# Mutations at the interface of a minibinder and a GUN4 domain-containing protein

The starting design was a 66-residue helical minibinder, modelled mainly with its third helix against a GUN4 domain-containing protein from Nostocales.

Target sequence: MTAELTLVSHTSGIDYRKLQELLAEQKWQEADRETYSTMLKICEREEEGWLDDGEIKRFPRHDLYIINKLWVQYSEGRFGFSVQQRIWQAKKDCKRFAYKVGWLPSLVNHEWVKYEEYTFSLDAPKGHFPSICRLVGLDSTNLSGVQHRVKIFLSRY

Starting binder: SFSPRMKELLLQLLYEPDDKEVARIMREMRREEGLDDGEDEDEEGYEINPDELERYFDMVNELLNQ

A model of the two together, with the target as the first chain:
């Protein structure tokens, strides 16, 4: 018997009720943006717009747990950090991982999928959300830099 | 219900431990559960099993609802 998910992080103090409501209403883009902005707020990186290695390594694990449970629960198991982590383990290659989750349109010489071109529905590839590639500086770094931070982010989950 | 020691360890996960400390806490919790496969004497080898950590966070969630 699983207890009801506690929505207030005892580590960060963040109340995840807004994220829960967005996910329950199937507002996938808004939920992804809410996840993005909340994670930046926790690390006080709203002005920078991305997390560097240090912030990723120190990110509160309780918050990661809550965010993941919400994404998994409301996406029927299609989205969430845990889904991404399992795909990452199977691929062990950031480019193939990014392609599999729908962040890269091909394995050869293509730029990242633009955010407005993501699939904001349950038809999206498994692991499509949360869009952690954006959180780790997709538009501000080269492919290898983004790949590095995605790797360290998923190793924490 | 959880033993007093287990409750203490579960709550420690909420104090923003770094990965080394999380691994130590998880080893102690495995000992409390009698899951003595964590006889790793190398404290520098602190790989964290994500499925196991999620299970412990499920227990944290149960504790917080008590």
């Amino acid at each position: 018997m699983t207890a009801e998910l506690t929505l207030v992080s005892h580590t960060s103090g963040i109340d995840y009720r807004k994220l829960q409501e967005l996910l329950a209403e199937q507002k996938w883009q808004e939920a992804d943006r809410e996840t993005y902005s909340t994670m930046l707020k926790i690390c006080e990186r709203e002005e920078e717009g991305w997390l560097d290695d240090g912030e990723i390594k120190r990110f509160p694990r309780h918050d990661l747990y809550i965010i993941n449970k919400l994404w998994v629960q409301y996406s029927e198991g299609r989205f969430g950090f845990s889904v991404q982590q399992r795909i990452w383990q199977a691929k062990k290659d950031c480019k193939r991982f990014a392609y599999k989750v729908g962040w890269l349109p091909s394995l050869v010489n293509h730029e990242w999928v633009k955010y407005e071109e993501y699939t904001f529905s349950l038809d999206a590839p498994k692991g499509h959300f949360p869009s952690i590639c954006r959180l780790v500086g997709l538009d501000s770094t080269n492919l290898s830099g983004v790949q590095h931070r995605v790797k360290i982010f998923l190793s924490r989950y | 219900s959880f033993s007093p020691r287990m409750k203490e360890l579960l709550l420690q996960l909420l104090y923003e431990p770094d990965d080394k400390e999380v691994a130590r806490i998880m080893r102690e919790m495995r000992r409390e559960e009698g899951l003595d496969d964590g006889e790793d004497e190398d404290e520098e080898g602190y790989e964290i099993n994500p499925d196991e950590l999620e299970r412990y966070f499920d227990m944290v969630n149960e504790l917080l609802n008590q």

On helix 3, the binder's Phe57 packed against target Arg61, His62 and Tyr65, while Asn61 and Asn65 hydrogen-bonded to the target's N-terminal loop. Leu14, on helix 1, lay against target His10 and His62. The binder's Asp19, Asp51, Glu54 and Asp58 formed salt bridges with basic target residues.

All structures and effects described here were predicted by computation, and none was measured. Each candidate carried binder mutations made on the best design so far, called the parent, and was compared with it.

## Glutamine in place of Leu11

This helix 1 mutation left the ranking about level, and the parent was kept. Neither side chain made a lasting contact with the target, which probably explains the indifference.

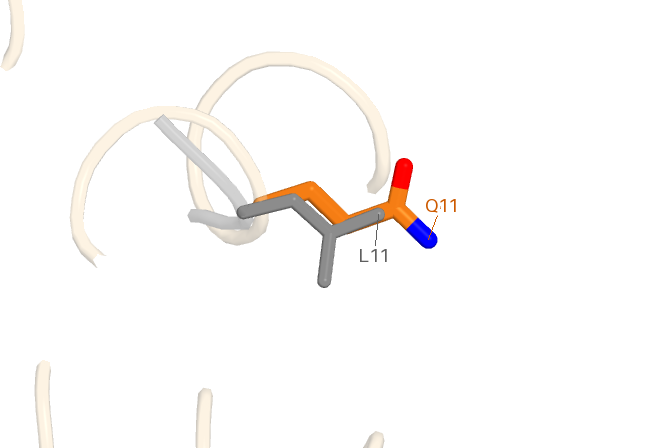
Glutamine in place of Leu11, with no target residue close enough to draw; close-ups show old side chains gray, new ones orange and target residues blue. Throughout, dashed lines are the polar contacts of just the one model drawn; the description keeps to bonds found in a majority of the models.

## Isoleucine in place of Pro50, glutamine in place of Phe57, aspartate in place of Asn65

These helix 3 mutations were predicted to destabilize the complex severely. No reliable pose emerged. Losing the central aromatic ring was a plausible cause, although Pro50 had also packed on target Tyr157, and Asn65 had bonded to the backbone of target Glu4.

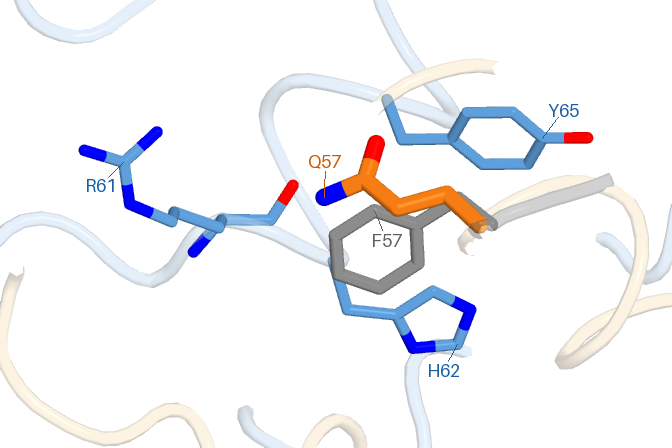
Glutamine in place of Phe57, overlaid on the parent's pose, with target Arg61, His62 and Tyr65.

## Arginine in place of Leu14, glutamine in place of Glu16, leucine in place of Ile48

The candidate ranked worse. Arg14 retained leucine's packing and hydrogen-bonded to target His10, and the loop residue Leu48 settled against target Arg61. However, Gln16 only grazed target Thr11, and the binder's Leu64 left target His10. The added contacts apparently did not compensate.

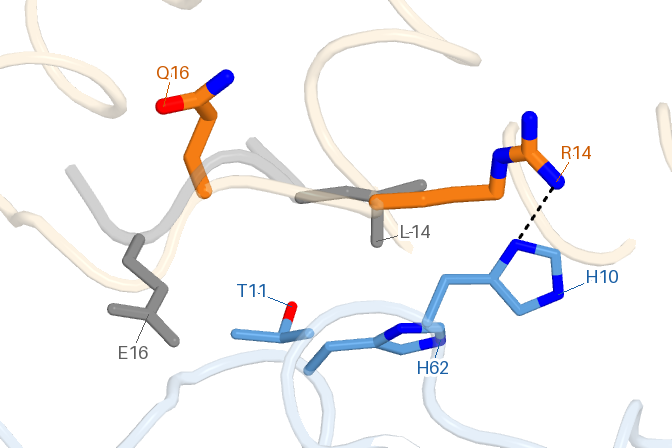
Arginine in place of Leu14 and glutamine in place of Glu16, with target His10, Thr11 and His62.

## Phenylalanine in place of Leu14, tyrosine in place of Phe57, asparagine in place of Glu62

Predicted affinity fell steeply, and the binder could not be placed with confidence. Glu62 had been peripheral, so suspicion fell on the two enlarged side chains, which may have crowded target His62.

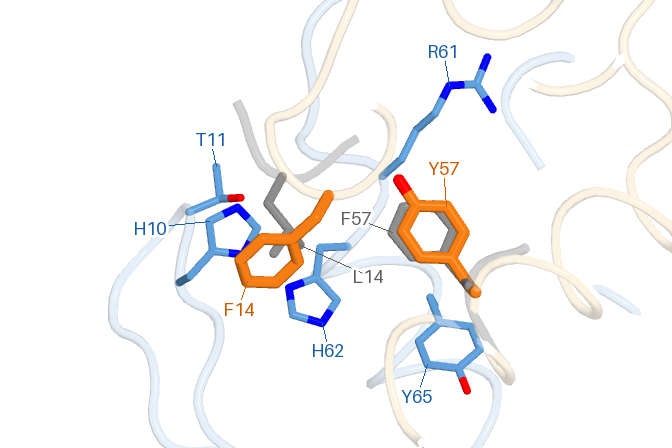
Tyrosine in place of Phe57 and phenylalanine in place of Leu14, with target His10, Thr11, Arg61, His62 and Tyr65.

## Lysine in place of Phe57

Alone, this mutation had a strongly negative predicted effect and left no dependable pose. A flexible, positive side chain was presumably a poor substitute for a flat ring between target Arg61, itself positive, and Tyr65.

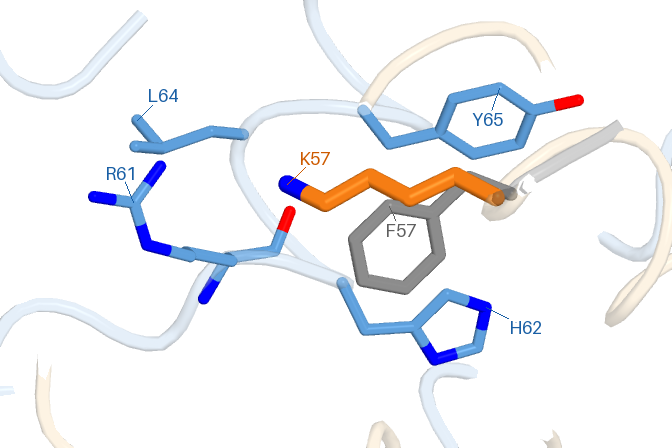
Lysine in place of Phe57, overlaid on the parent's pose, with target Arg61, His62, Leu64 and Tyr65.

## Alanine in place of Asp19, methionine in place of Leu53, aspartate in place of Glu54

This candidate ranked better and became the parent. On helix 3, Met53 preserved the packing on target Arg61. The shorter Asp54 left target Tyr65, but kept the salt bridge to target Lys69 and hydrogen-bonded to target Tyr157. Ala19, on helix 2, gave up the bridges to target Arg61 and Arg156.

Elsewhere, the binder's Tyr15, Val22 and Pro50 gained packing on target His10, Arg61 and Gln85, respectively, while contacts with target Thr11 were lost. No single mutation could be credited.

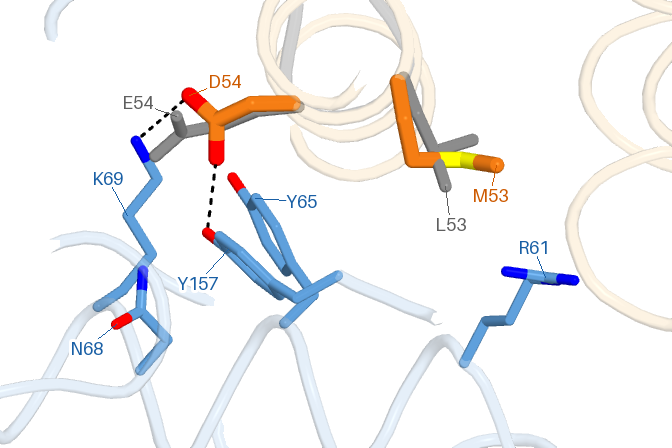
Aspartate in place of Glu54 and methionine in place of Leu53, with target Arg61, Tyr65, Asn68, Lys69 and Tyr157.

## Tryptophan in place of Tyr15, leucine in place of Glu16, asparagine in place of Pro50

The predicted effect was sharply negative, with the pose left uncertain. Tryptophan may have been too bulky beside target His10, or asparagine may have failed to replace proline's packing on target Gln85.

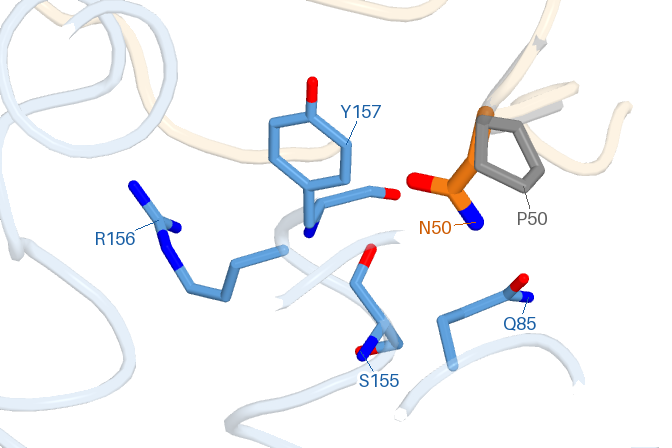
Asparagine in place of Pro50, overlaid on the parent's pose, with target Gln85, Ser155, Arg156 and Tyr157.

## Isoleucine in place of Val22, leucine in place of Ile48, lysine in place of Asn61

Together these ranked far worse and gave no trustworthy placement. Asn61 had hydrogen-bonded to target Glu4 and Thr6, using an amide that both donates and accepts, whereas lysine only donates. Isoleucine also added bulk beside target Arg61.

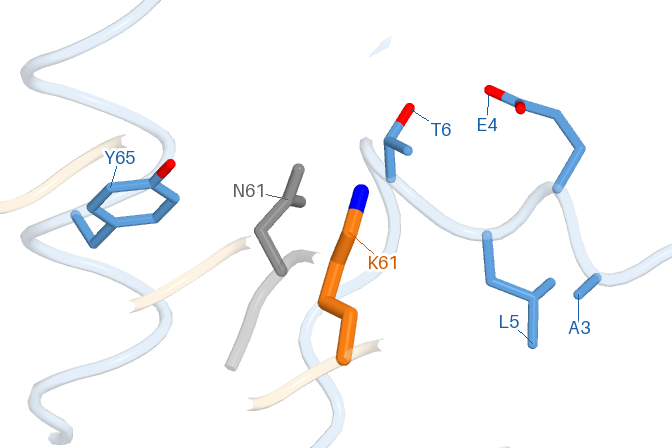
Lysine in place of Asn61, with target Ala3, Glu4, Leu5, Thr6 and Tyr65.

## Tryptophan in place of Tyr15, glutamate in place of Ala19, aspartate in place of Glu62

A large fall in predicted affinity followed, and no pose was convincing. Ala19 and Glu62 had scarcely reached the target. The recurrence of Trp15 suggested a poor fit against target His10, though it was never tested alone.

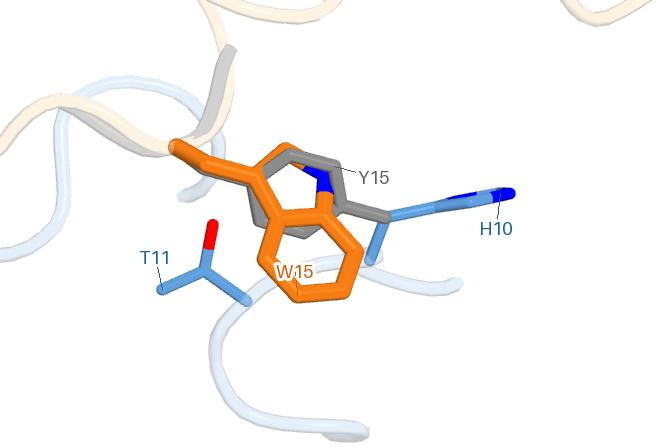
Tryptophan in place of Tyr15, overlaid on the parent's pose, with target His10 and Thr11.

## Leucine in place of Asp51, serine in place of Asp58, phenylalanine in place of Leu64

This helix 3 combination was predicted to destabilize the complex greatly, leaving its arrangement unresolved. It removed the acids paired with target Arg86 and Lys69 and enlarged a side chain facing target His10; either change could have contributed.

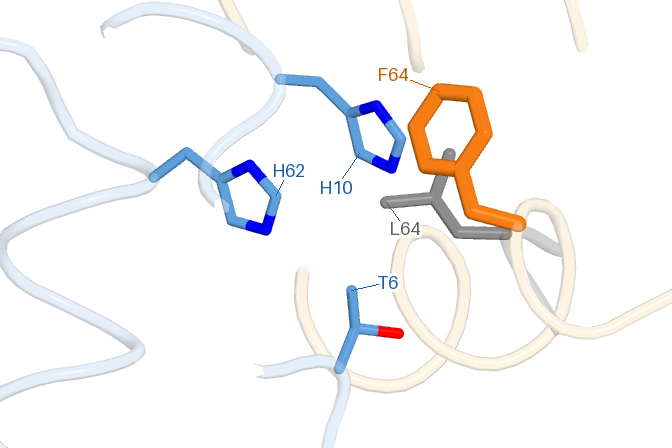
Phenylalanine in place of Leu64, with target Thr6, His10 and His62.

## Alanine in place of Val22

This helix 2 mutation was predicted to stabilize the complex and was carried forward. Alanine only brushed target Arg61, where valine had packed, but the binder's Pro17 gained packing on target Arg58 and a backbone hydrogen bond to target Arg61. The smaller side chain may have let the neighbouring loop settle closer.

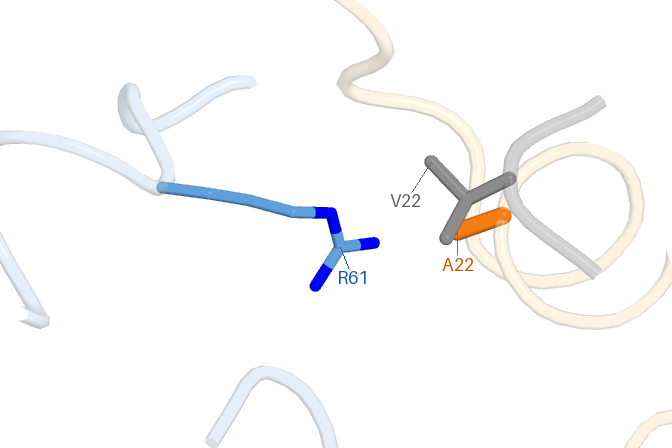
Alanine in place of Val22, with target Arg61.

## Glycine in place of Tyr15, tryptophan in place of Glu16, tryptophan in place of Asp51

The candidate ranked much worse. Trp16 reached target Thr11, Arg58 and Pro60, and Trp51 packed on target Arg86. Yet Gly15 made no stable contact, the backbone bond from position 16 to target Arg61 disappeared, and the binder's Pro17 lost its hold on target Arg58 and Arg156. Glycine may also have loosened helix 1.

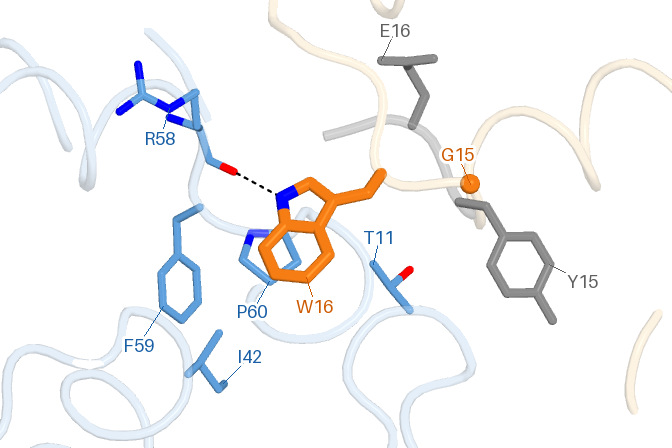
Tryptophan in place of Glu16 and glycine in place of Tyr15, the parent overlaid on the new pose, with target Thr11, Ile42, Arg58, Phe59 and Pro60.

## Histidine in place of Leu14

Predicted affinity dropped heavily with this single mutation, and the pose became unreliable. Leucine had rested on target His62, where a rigid, polar ring probably fitted less well than a branched aliphatic group.

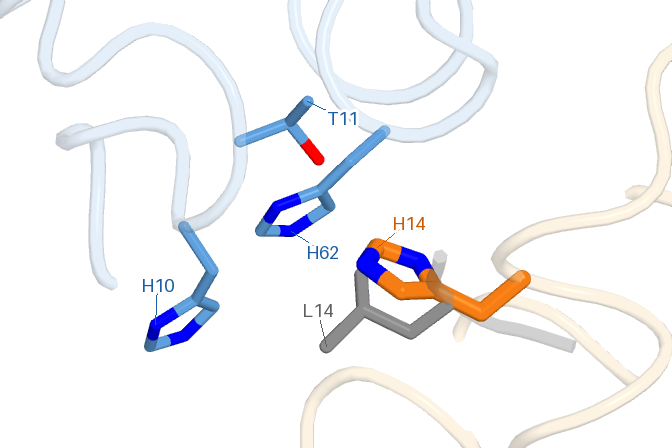
Histidine in place of Leu14, with target His10, Thr11 and His62.

## Tyrosine in place of Leu14, tryptophan in place of Asp58, histidine in place of Leu64

The ranking was far worse, without a credible pose. Rings replaced the leucines facing target His62 and His10, and tryptophan could not reproduce the salt bridge from Asp58 to target Lys69. Their separate costs remained unknown.

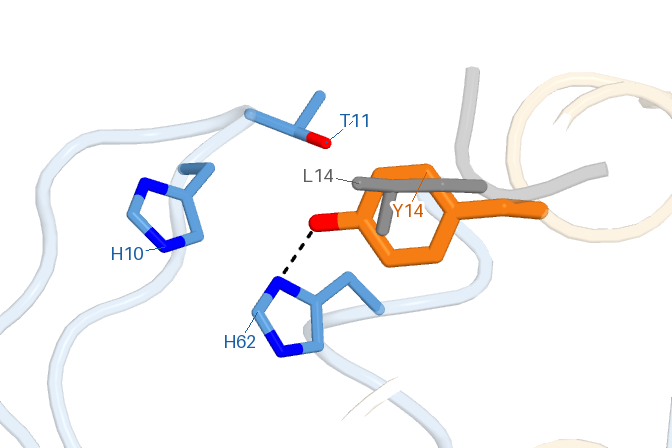
Tyrosine in place of Leu14, with target His10, Thr11 and His62.

## Aspartate in place of Ala19, serine in place of Pro50, aspartate in place of Glu52

The predicted effect was positive, making this the new parent. Asp19 restored the salt bridges to target Arg61 and Arg156, Ser50 lay against target Tyr157 instead of Gln85, and position 52 stayed clear of the interface. The binder's Ile48 gained packing on target Arg156, although Asp54 lost its bridge to target Lys69. Charge pairing at position 19 was a plausible but unisolated explanation.

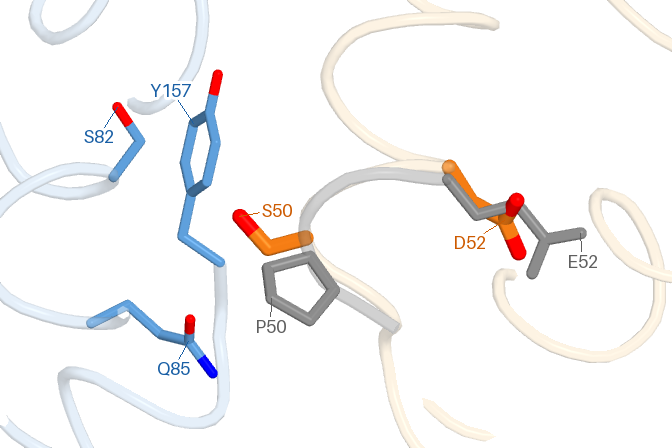
Serine in place of Pro50 and aspartate in place of Glu52, with target Ser82, Gln85 and Tyr157.

## Lysine in place of Ile48, leucine in place of Phe57, asparagine in place of Leu64

These mutations were predicted to destabilize the complex substantially. Lys48 abandoned target Arg156 and Tyr157, perhaps through charge repulsion, and Leu57 no longer reached target His62. A new hydrogen bond from Asn64 to target His10 seemingly could not offset the lost packing.

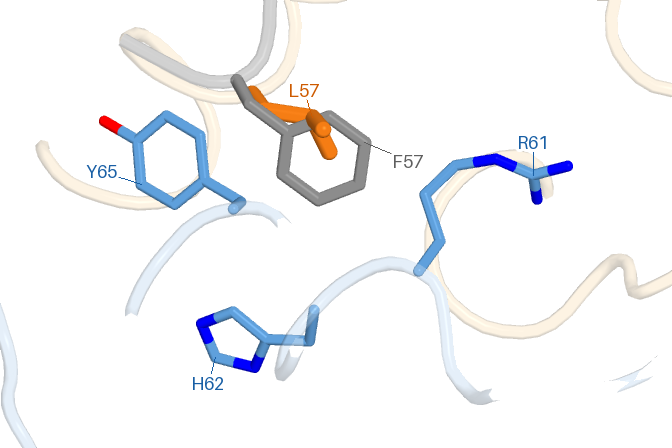
Leucine in place of Phe57, with target Arg61, His62 and Tyr65.

## Glutamine in place of Tyr15, glutamate in place of Ile48, isoleucine in place of Asp54

Predicted affinity fell markedly. Gln15 and Glu48 both lost their target contacts, and Ile54 packed on target Tyr157 without aspartate's hydrogen bond. Since neither charge held position 48 at the interface, that site probably needed nonpolar surface.

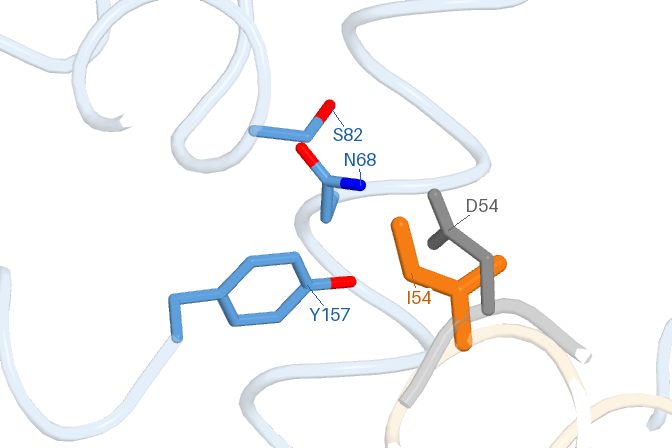
Isoleucine in place of Asp54, with target Asn68, Ser82 and Tyr157.

## Phenylalanine in place of Leu14, asparagine in place of Tyr15, glutamate in place of Asp19

This candidate ranked far below the parent and had no well-defined pose. Both helix 1 residues packing on target His10 changed shape, and glutamate, despite keeping the charge, may have been too long for the target's arginine pair.

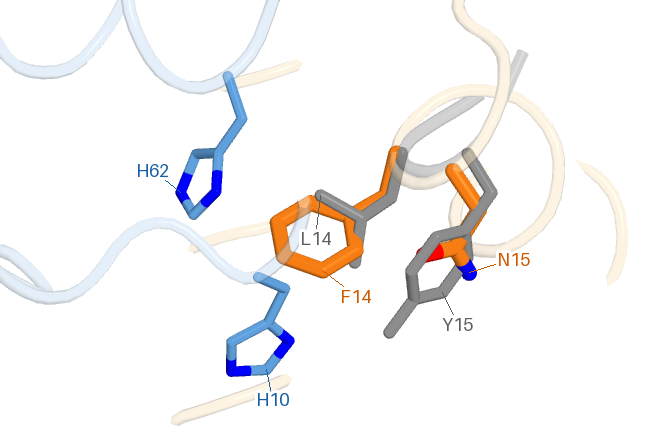
Phenylalanine in place of Leu14 and asparagine in place of Tyr15, with target His10 and His62.

## Tyrosine in place of Glu16

The predicted effect of this loop mutation was strongly negative. The backbone bond to target Arg61 survived and the binder's Asp54 regained target Lys69, but Ile48 came away from target Arg156 and Tyr157. The local contacts did not explain so large a penalty.

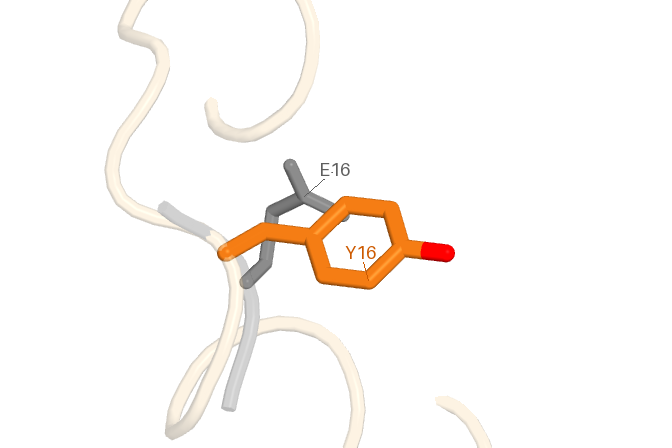
Tyrosine in place of Glu16, with no target residue close enough to draw.

## The resulting design

The best design ranked far better than the start and had a confidently predicted interface. It carried alanine in place of Val22, serine in place of Pro50, aspartate in place of Glu52, methionine in place of Leu53 and aspartate in place of Glu54.

Final binder: SFSPRMKELLLQLLYEPDDKEAARIMREMRREEGLDDGEDEDEEGYEINSDDMDRYFDMVNELLNQ

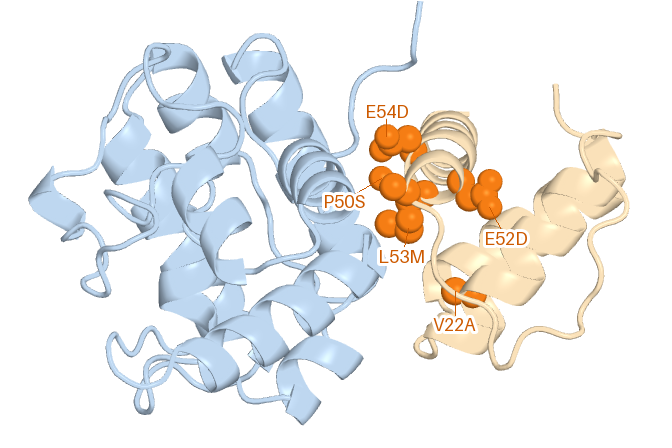
The final complex, with the target pale blue, the binder pale orange and side chains differing from the start as orange spheres.

## What the target asks of a binder

The predictions favored phenylalanine at binder position 57, against target Arg61, His62 and Tyr65, and leucine at 14, against target His10 and His62. Single mutations also supported a small residue at 22 and glutamate over tyrosine at 16.

Evidence from combined mutations was less direct. It favored Tyr15 and Leu64 beside target His10, nonpolar Ile48 and Met53 near target Tyr157, and Asn61 and Asn65 along the target's N-terminal loop. Short acids suited position 54, facing target Tyr157, and 58, facing target Tyr65 and Lys69. Asp19 paired with the target's arginines, though an improved candidate had lacked it.

The predictions argued against rings at 14, replacement of Phe57, charge at 48 and tryptophan at 15 or 16. New contacts were generally not enough when existing packing was lost.